# Reading the interface of a minibinder against uracil phosphoribosyltransferase

The target is uracil phosphoribosyltransferase from Campylobacter jejuni.

Target sequence: MKNIHCINHPLIEHKLGILRAKETKPFQFRMLIDEISSFLLFEASKDFSLKEIEISTPIQKTTVKKLDEKIMICPILRAALGMLESVFKMIPDASVGFLGFVRNEETLKADFYFQKLPKDAKKRTAIVIDPMFATGGTAIEACNFLKSQGVKKIKFISILAAPQGLKKFSQMHDDVEVFVACIDEGLNEKGYIIPGLGDAGDRVFNTL

Starting binder sequence: SEADKLVAKALKNATPAGRELVKRLVEVARQAKKEGKTQGETLLAALRAVKEARAEHPDDPNLNVFASGGAPSEDARKFEAAIFDLIQFMAESQ

Modelled complex:
């Protein structure tokens, strides 16, 4: 799968180990999710367009580079809200496009309940964010929706992914680059990533 | 105005705690505009207000729509959608 990028780095491995532990408190869990998200965004942004601008330092005028890529961050509600702080610190002028899905616990399908994109969405690179890339169903529906709205460049960021979900997704959206911190063993019968980290939404929002 | 419409939509489904959150979001937007904050800064300030409201009212159905193992009520889902609609508008208006 050429569109799948598993980011291998000792700091990510270390933080991921802490993130997975059931003893990790909600504050620390949120902090680690945010830190890993910044590394993943760093990798996902390597091909962003730049333009030159003239500035003045305290010493002299000079030419520097500025982002020439219009960005829309698309968090998949609710768990992805825990990934946003460093993302918007890194790209403070990004727009947001909220995507609201609920998981049907019986069918494990994503039920779409809310979407709102900025008016210029089709001119933006979409960065879809969801901490868990499990069955691929939500990811497929999110990208189907974005493409239906005329969005041409889509990237996807997740913390953990299952191989089956990534394979299913890549069959549908091989033009979408996916950046993950780890590809885990697979899914259990309830559709949870194993070994995983539990329910990311519950751990982010301290709900049991 | 569009802001007034979004505020009215959010208040239609609001519990008392939900109404207080809407009031706080309006103030966040006003202050962000006064201070010249970016879209991202405005968004994060709004999300912080939501987080604080949830902490203050942990059992409120507007603020903890996914807190139980059951599906959220239609009114709770409508409030959540209206709040995110308002937050997106506020960030874009910077």

Every structure and outcome described here is a computed prediction, and none comes from an experiment.

## The face of helix 4

The first design puts glutamate in place of the binder's Gln88, which hydrogen-bonds to the target backbone at Val96 and Lys116 and rests against Phe98. This variant is predicted to bind about as tightly as the starting binder, which remains the working design. The glutamate keeps only a contact with target Lys116, so the hydrogen bonds may be dispensable, or offset by new contacts elsewhere.

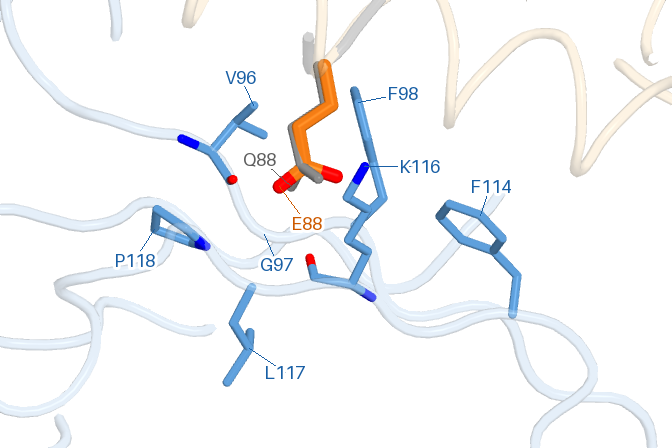
Glutamate (orange) in place of binder Gln88 (gray), with target residues including Val96, Phe98 and Lys116 in blue. Dashes in these pictures mark polar contacts in a single prediction; the discussion ignores those that don't recur across predictions.

Next comes glycine in place of binder Glu80, a hydrogen-bond partner of target Tyr113. Relative to the working design, the edit seems to leave predicted complex formation unaffected, and it is set aside. Glycine only grazes target Phe114, but the binder shifts and its Val65 backbone bonds to Tyr113 instead, which may compensate.

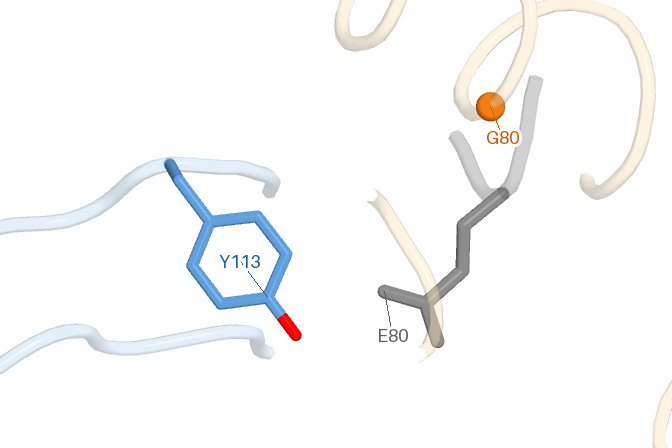
Glycine in place of binder Glu80, beside target Tyr113.

Methionine in place of binder Ala81 comes with valine in place of Gln88. The alanine sits against target Phe114, while the glutamine bonds to the target backbone. By the model's reckoning, this is a slightly weaker binder than the working design. Methionine still meets Phe114 and valine touches target Phe98 and Lys116, but valine's side chain cannot hydrogen-bond, and binder Asp85 loses its salt bridge. Those polar losses may explain the small cost.

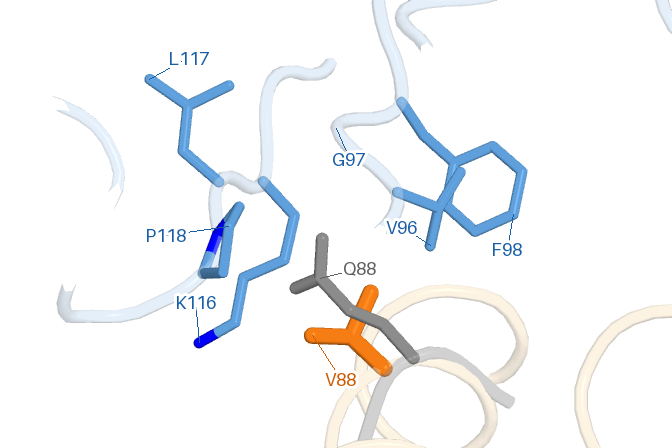
Valine in place of binder Gln88, near target Val96, Phe98 and Lys116.

Another design has phenylalanine in place of binder Thr38, tryptophan in place of Asp85 and glutamate in place of Gln88. The threonine, in a loop, brushes target Pro92 and Asp93; the aspartate pairs with target Lys116, whose backbone the glutamine holds. Adding these edits should make binding weaker. Phenylalanine hardly reaches Pro92, tryptophan lies against target Phe114 and Lys116, and glutamate takes over the salt bridge. Since that glutamate is tolerated alone, suspicion falls on the bulky additions or the combination.

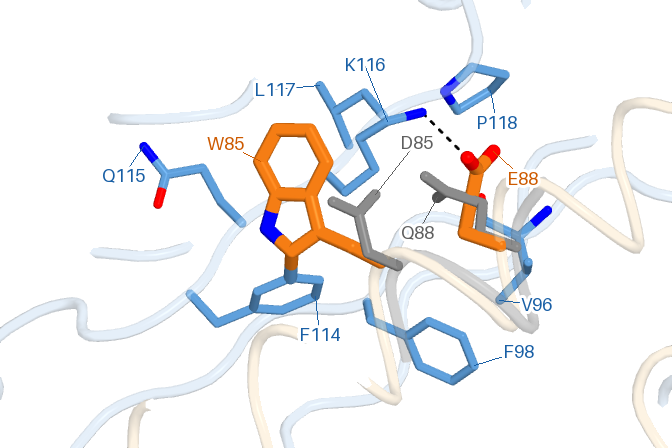
Glutamate in place of binder Gln88 and tryptophan in place of Asp85, with target Phe98, Phe114 and Lys116.

## The connecting loop and its flanking helices

In the loop between helices 3 and 4, phenylalanine goes in place of binder Ala67, which only skims target Arg78 and Thr207. The predicted consequence is strengthened binding, and this becomes the working design. The ring reaches target Leu81 and Phe205, while target Arg78 gains a bond to the binder's Val65 backbone and a salt bridge with its Glu80. The benefit could come from burying nonpolar surface, from the new arrangement around Arg78, or both.

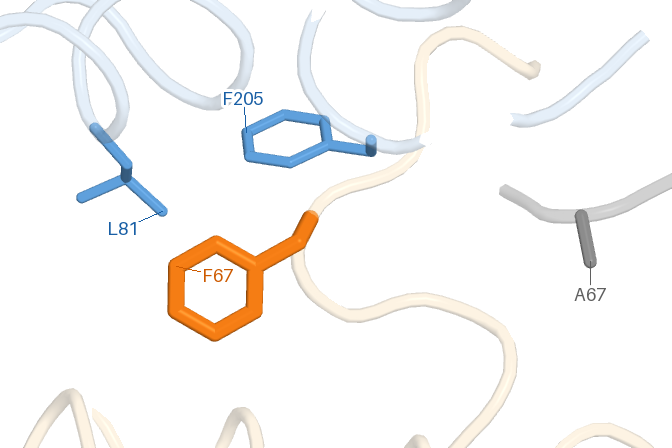
Phenylalanine in place of binder Ala67, near target Leu81 and Phe205, with the old binder laid onto the new pose.

The binder now receives tyrosine in place of Ser68, leucine in place of Glu80 and valine in place of Ala81. On the target, the serine's backbone bonds to Arg78, the glutamate holds Arg78 and Tyr113, and the alanine touches Phe114. The binder bearing these edits is expected to engage the target less tightly than the working design does. Leucine and valine keep nonpolar contacts, but tyrosine scarcely meets Arg78, and the glutamate's polar bonds vanish. Disturbing the network around Arg78 is a plausible cause, though no single edit can be blamed.

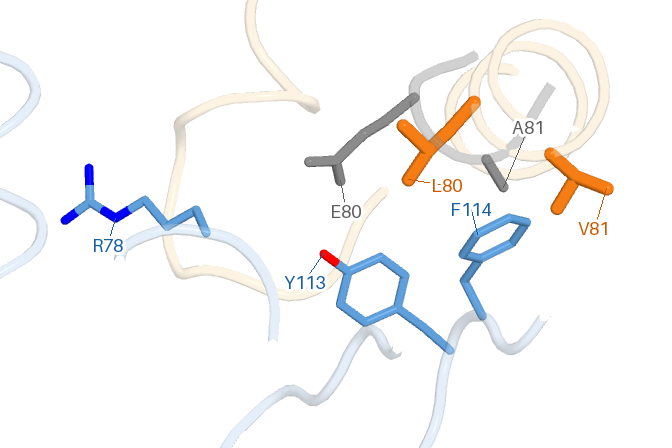
Leucine in place of binder Glu80 and valine in place of Ala81, with target Arg78, Tyr113 and Phe114.

Methionine in place of binder Gly40 is paired with aspartate in place of Gly70. Gly40, on helix 3, bonds backbone to backbone with target Pro92, while Gly70 lightly touches target Arg78. This variant is predicted to bind far less tightly than the working design. Methionine presses on target Phe88 and Val96, and the aspartate's backbone bonds to Arg78, but binder Thr38, Gln39 and Leu43 each lose a contact. Glycine lets backbones approach closely, so a long side chain at position 40 may pry them apart, although the aspartate could contribute.

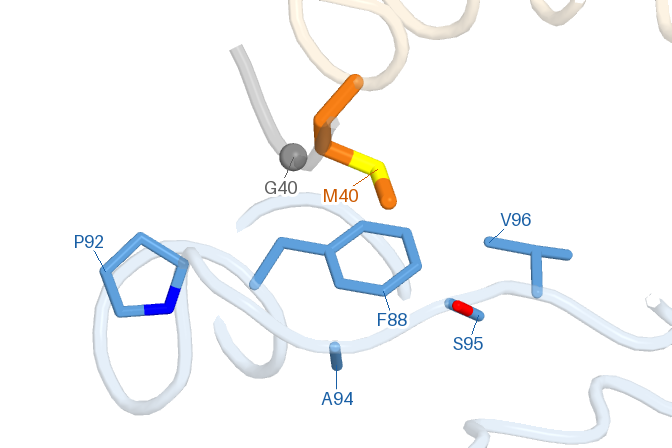
Methionine in place of binder Gly40, among target Phe88, Pro92 and Val96.

The following design has valine in place of binder Leu43 and leucine in place of Ile87. Both old residues touch target Phe98, and Leu43 also meets target Phe88 and Val96. Relative to the working design, the pair seems to favor complex formation in the model, and both edits are carried forward. Valine keeps Phe88 and Val96 but gives up Phe98, which the new leucine still touches. The nonpolar side chains may simply fit together better, though the contacts do not show why.

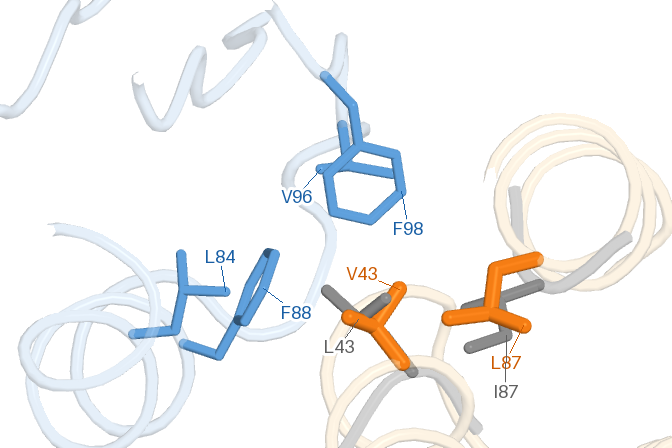
Valine in place of binder Leu43 and leucine in place of Ile87, with target Leu84, Phe88, Val96 and Phe98.

## Around the target's aromatic rings

Threonine in place of binder Phe67 accompanies isoleucine in place of Leu87. The old residues lean on target Phe205 and Phe98, respectively. By the model's reckoning, this is about as good a binder as the working design, which stays. Threonine touches target Thr207, isoleucine keeps Phe98, and binder Arg48 gains a salt bridge with target Glu85. These contacts may make up for the missing ring.

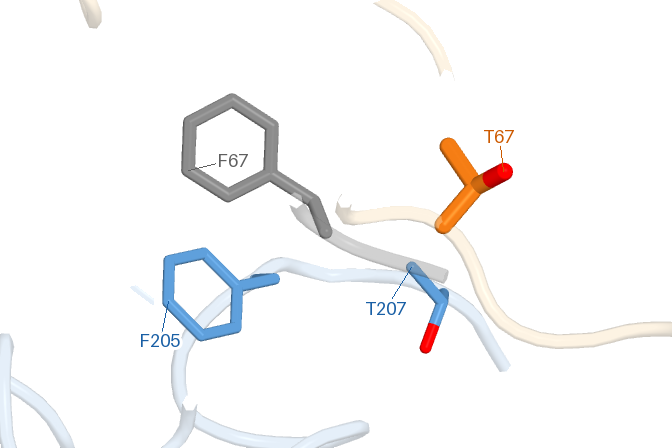
Threonine in place of binder Phe67, near target Phe205 and Thr207.

Alanine in place of binder Phe67, the neighbor of target Phe205, is tried with tyrosine in place of Phe84, which nestles among target Leu77, Leu81, Phe98 and Phe114. These edits should make little difference to binding, and neither is kept here. Tyrosine preserves those ring contacts, while alanine still touches Phe205 and bonds through its backbone to target Arg78. In this setting, the loop apparently manages without a large side chain at 67.

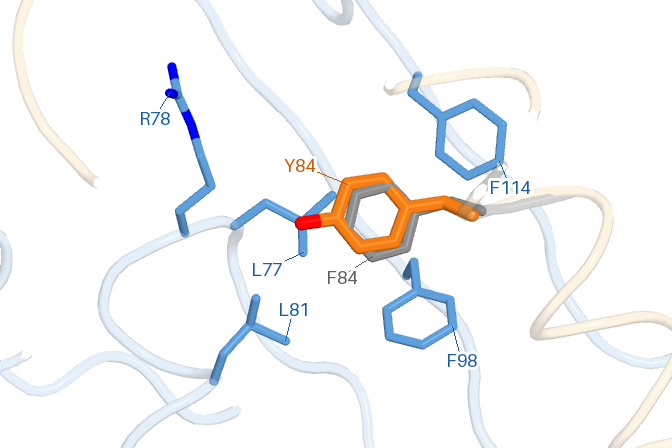
Tyrosine in place of binder Phe84, with target Leu77, Arg78, Leu81, Phe98 and Phe114.

Tyrosine in place of binder Phe84, in that same nonpolar pocket, now comes with leucine in place of Arg77, which lies against target Tyr113. The computed consequence is slightly strengthened binding, and both edits join the working design. Each new side chain keeps its predecessor's partners, and the binder's Gly70 backbone gains a bond to target Arg78. Leucine may suit the Tyr113 ring better than a charged arginine does, but neither edit is tested alone.

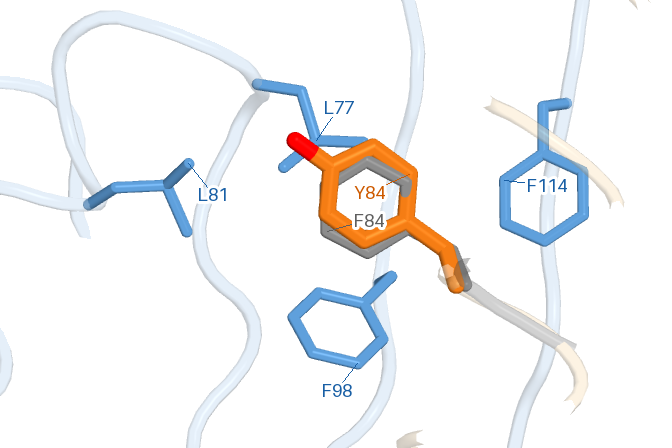
Tyrosine in place of binder Phe84, among target Leu77, Leu81, Phe98 and Phe114.

Phenylalanine then goes in place of binder Ser68, whose backbone bonds to target Arg78. The binder bearing it is modelled to engage the target about as tightly as the working design does, so nothing changes. The backbone bond survives and the ring finds no new partner, suggesting that this position contributes mainly through its main chain.

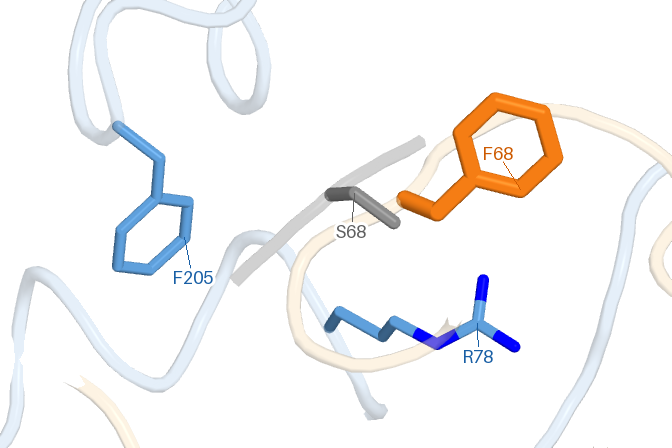
Phenylalanine in place of binder Ser68, near target Arg78 and Phe205.

Alanine in place of binder Phe67 is combined with isoleucine in place of Ala81. The old ring touches target Leu81 and Phe205, and the old alanine touches target Phe114. The variant is predicted to bind about as tightly as the working design and is not adopted. Position 67 loses Leu81, while isoleucine spans target Tyr113 and Phe114, so packing lost at one site may be recovered at the other.

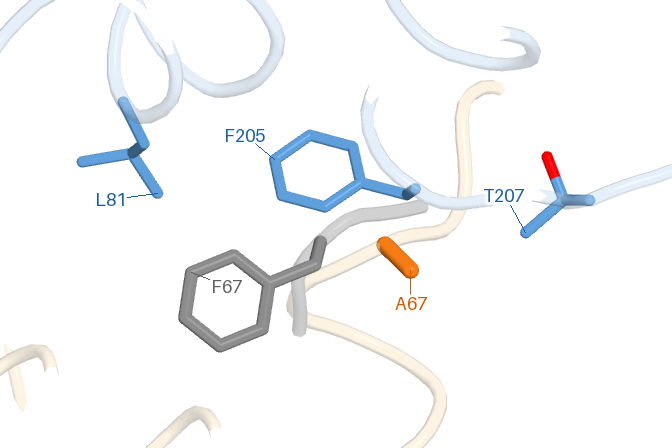
Alanine in place of binder Phe67, with target Leu81, Phe205 and Thr207.

## The polar edges

This design has asparagine in place of binder Gly69 and glutamate in place of both Asp75 and Asp85. The glycine grazes target Arg78 and Asp202, Asp75 has no steady partner, and Asp85 by now touches only target Phe114. Relative to the working design, the edits seem to favor predicted complex formation, and all three are kept. Asparagine hydrogen-bonds to target Asp199 and Asp202, the longer binder Glu85 forms a salt bridge with target Lys116, and Glu75 remains unengaged. The new polar bonds are the likeliest explanation, though their shares are unknown.

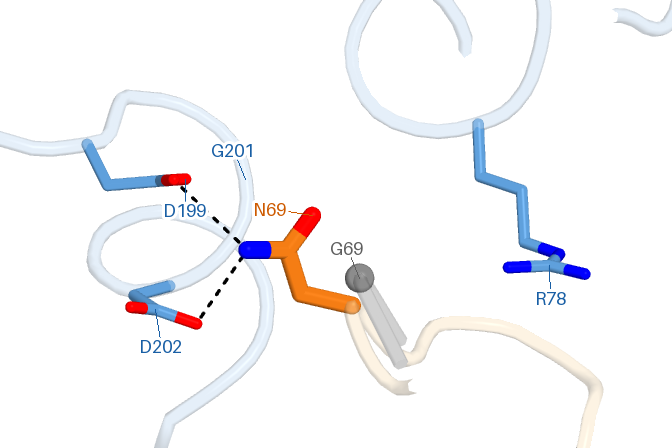
Asparagine in place of binder Gly69, with target Arg78, Asp199, Gly201 and Asp202.

Proline goes in place of binder Ala71, a loop residue without lasting target contact. Adding it should leave binding much the same, and the working design stands. Proline finds no steady partner either, and any stiffening of the loop appears to bring no net benefit.

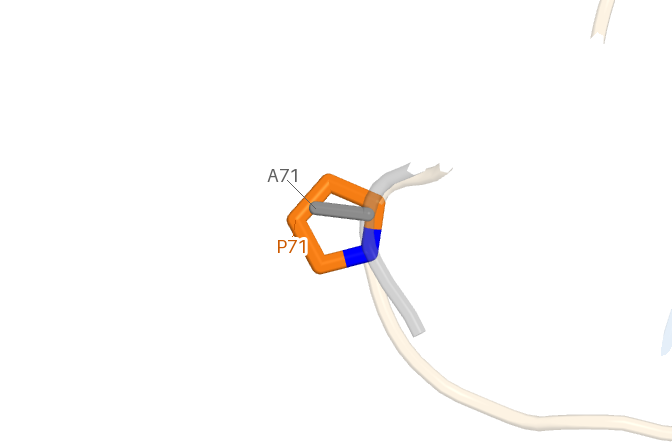
Proline in place of binder Ala71, with no target residue close enough to draw.

Histidine in place of binder Gln39 comes with glutamate in place of Val65. The glutamine rests on target Ser95, and the valine's backbone bonds to target Arg78. The predicted consequence is weakened binding. Histidine bonds to the backbone of target Asp93, but glutamate makes only glancing contact with Arg78 despite their opposite charges, and binder Asn69 loses its bond to target Asp202. A less well seated loop may be the cause, though either edit could be responsible.

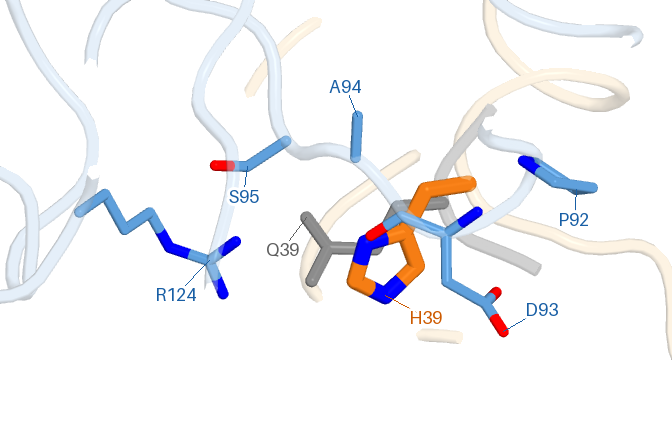
Histidine in place of binder Gln39, near target Pro92, Asp93 and Ser95.

## The whole interface

The best design carries Val43, Phe67, Asn69, Glu75, Leu77, Tyr84, Glu85 and Leu87 as its edits, and is predicted to bind far better than the starting binder.

Final sequence: SEADKLVAKALKNATPAGRELVKRLVEVARQAKKEGKTQGETVLAALRAVKEARAEHPDDPNLNVFFSNGAPSEEALKFEAAIYELLQFMAESQ

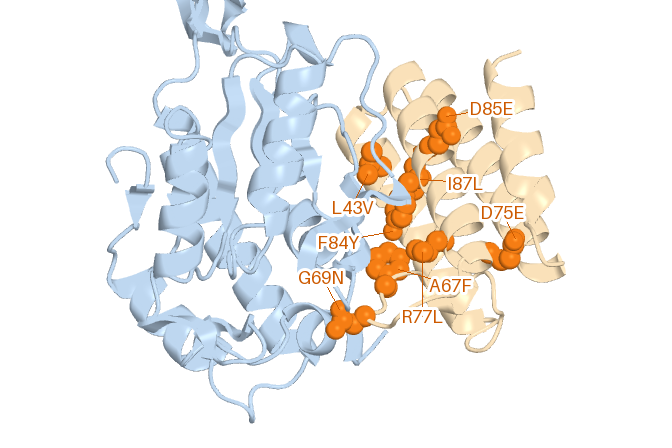
The final complex, with the target pale blue, the binder pale orange and side chains that differ from the start as orange spheres.

The predictions favor a largely nonpolar center. Binder Val43 and Leu44 cover target Phe88, an aromatic ring at binder position 84 sits between target Leu77, Phe98 and Phe114, and aliphatic side chains at binder positions 77 and 87 meet target Tyr113 and Phe98.

Around that center, they favor polar groups that reach their partners: binder Asn69 for target Asp199 and Asp202, and glutamates at binder positions 80 and 85 for target Arg78 and Lys116. Phenylalanine at binder position 67 helps when introduced, although smaller residues match it alongside other edits.

They also favor keeping the binder's Gly40, and its loop backbone within bonding distance of target Arg78. The changes to avoid, each judged only in combination, are bulk at binder position 40 above all, large aromatics at 38 and 85 together, and edits that loosen the loop's hydrogen bonds to the target.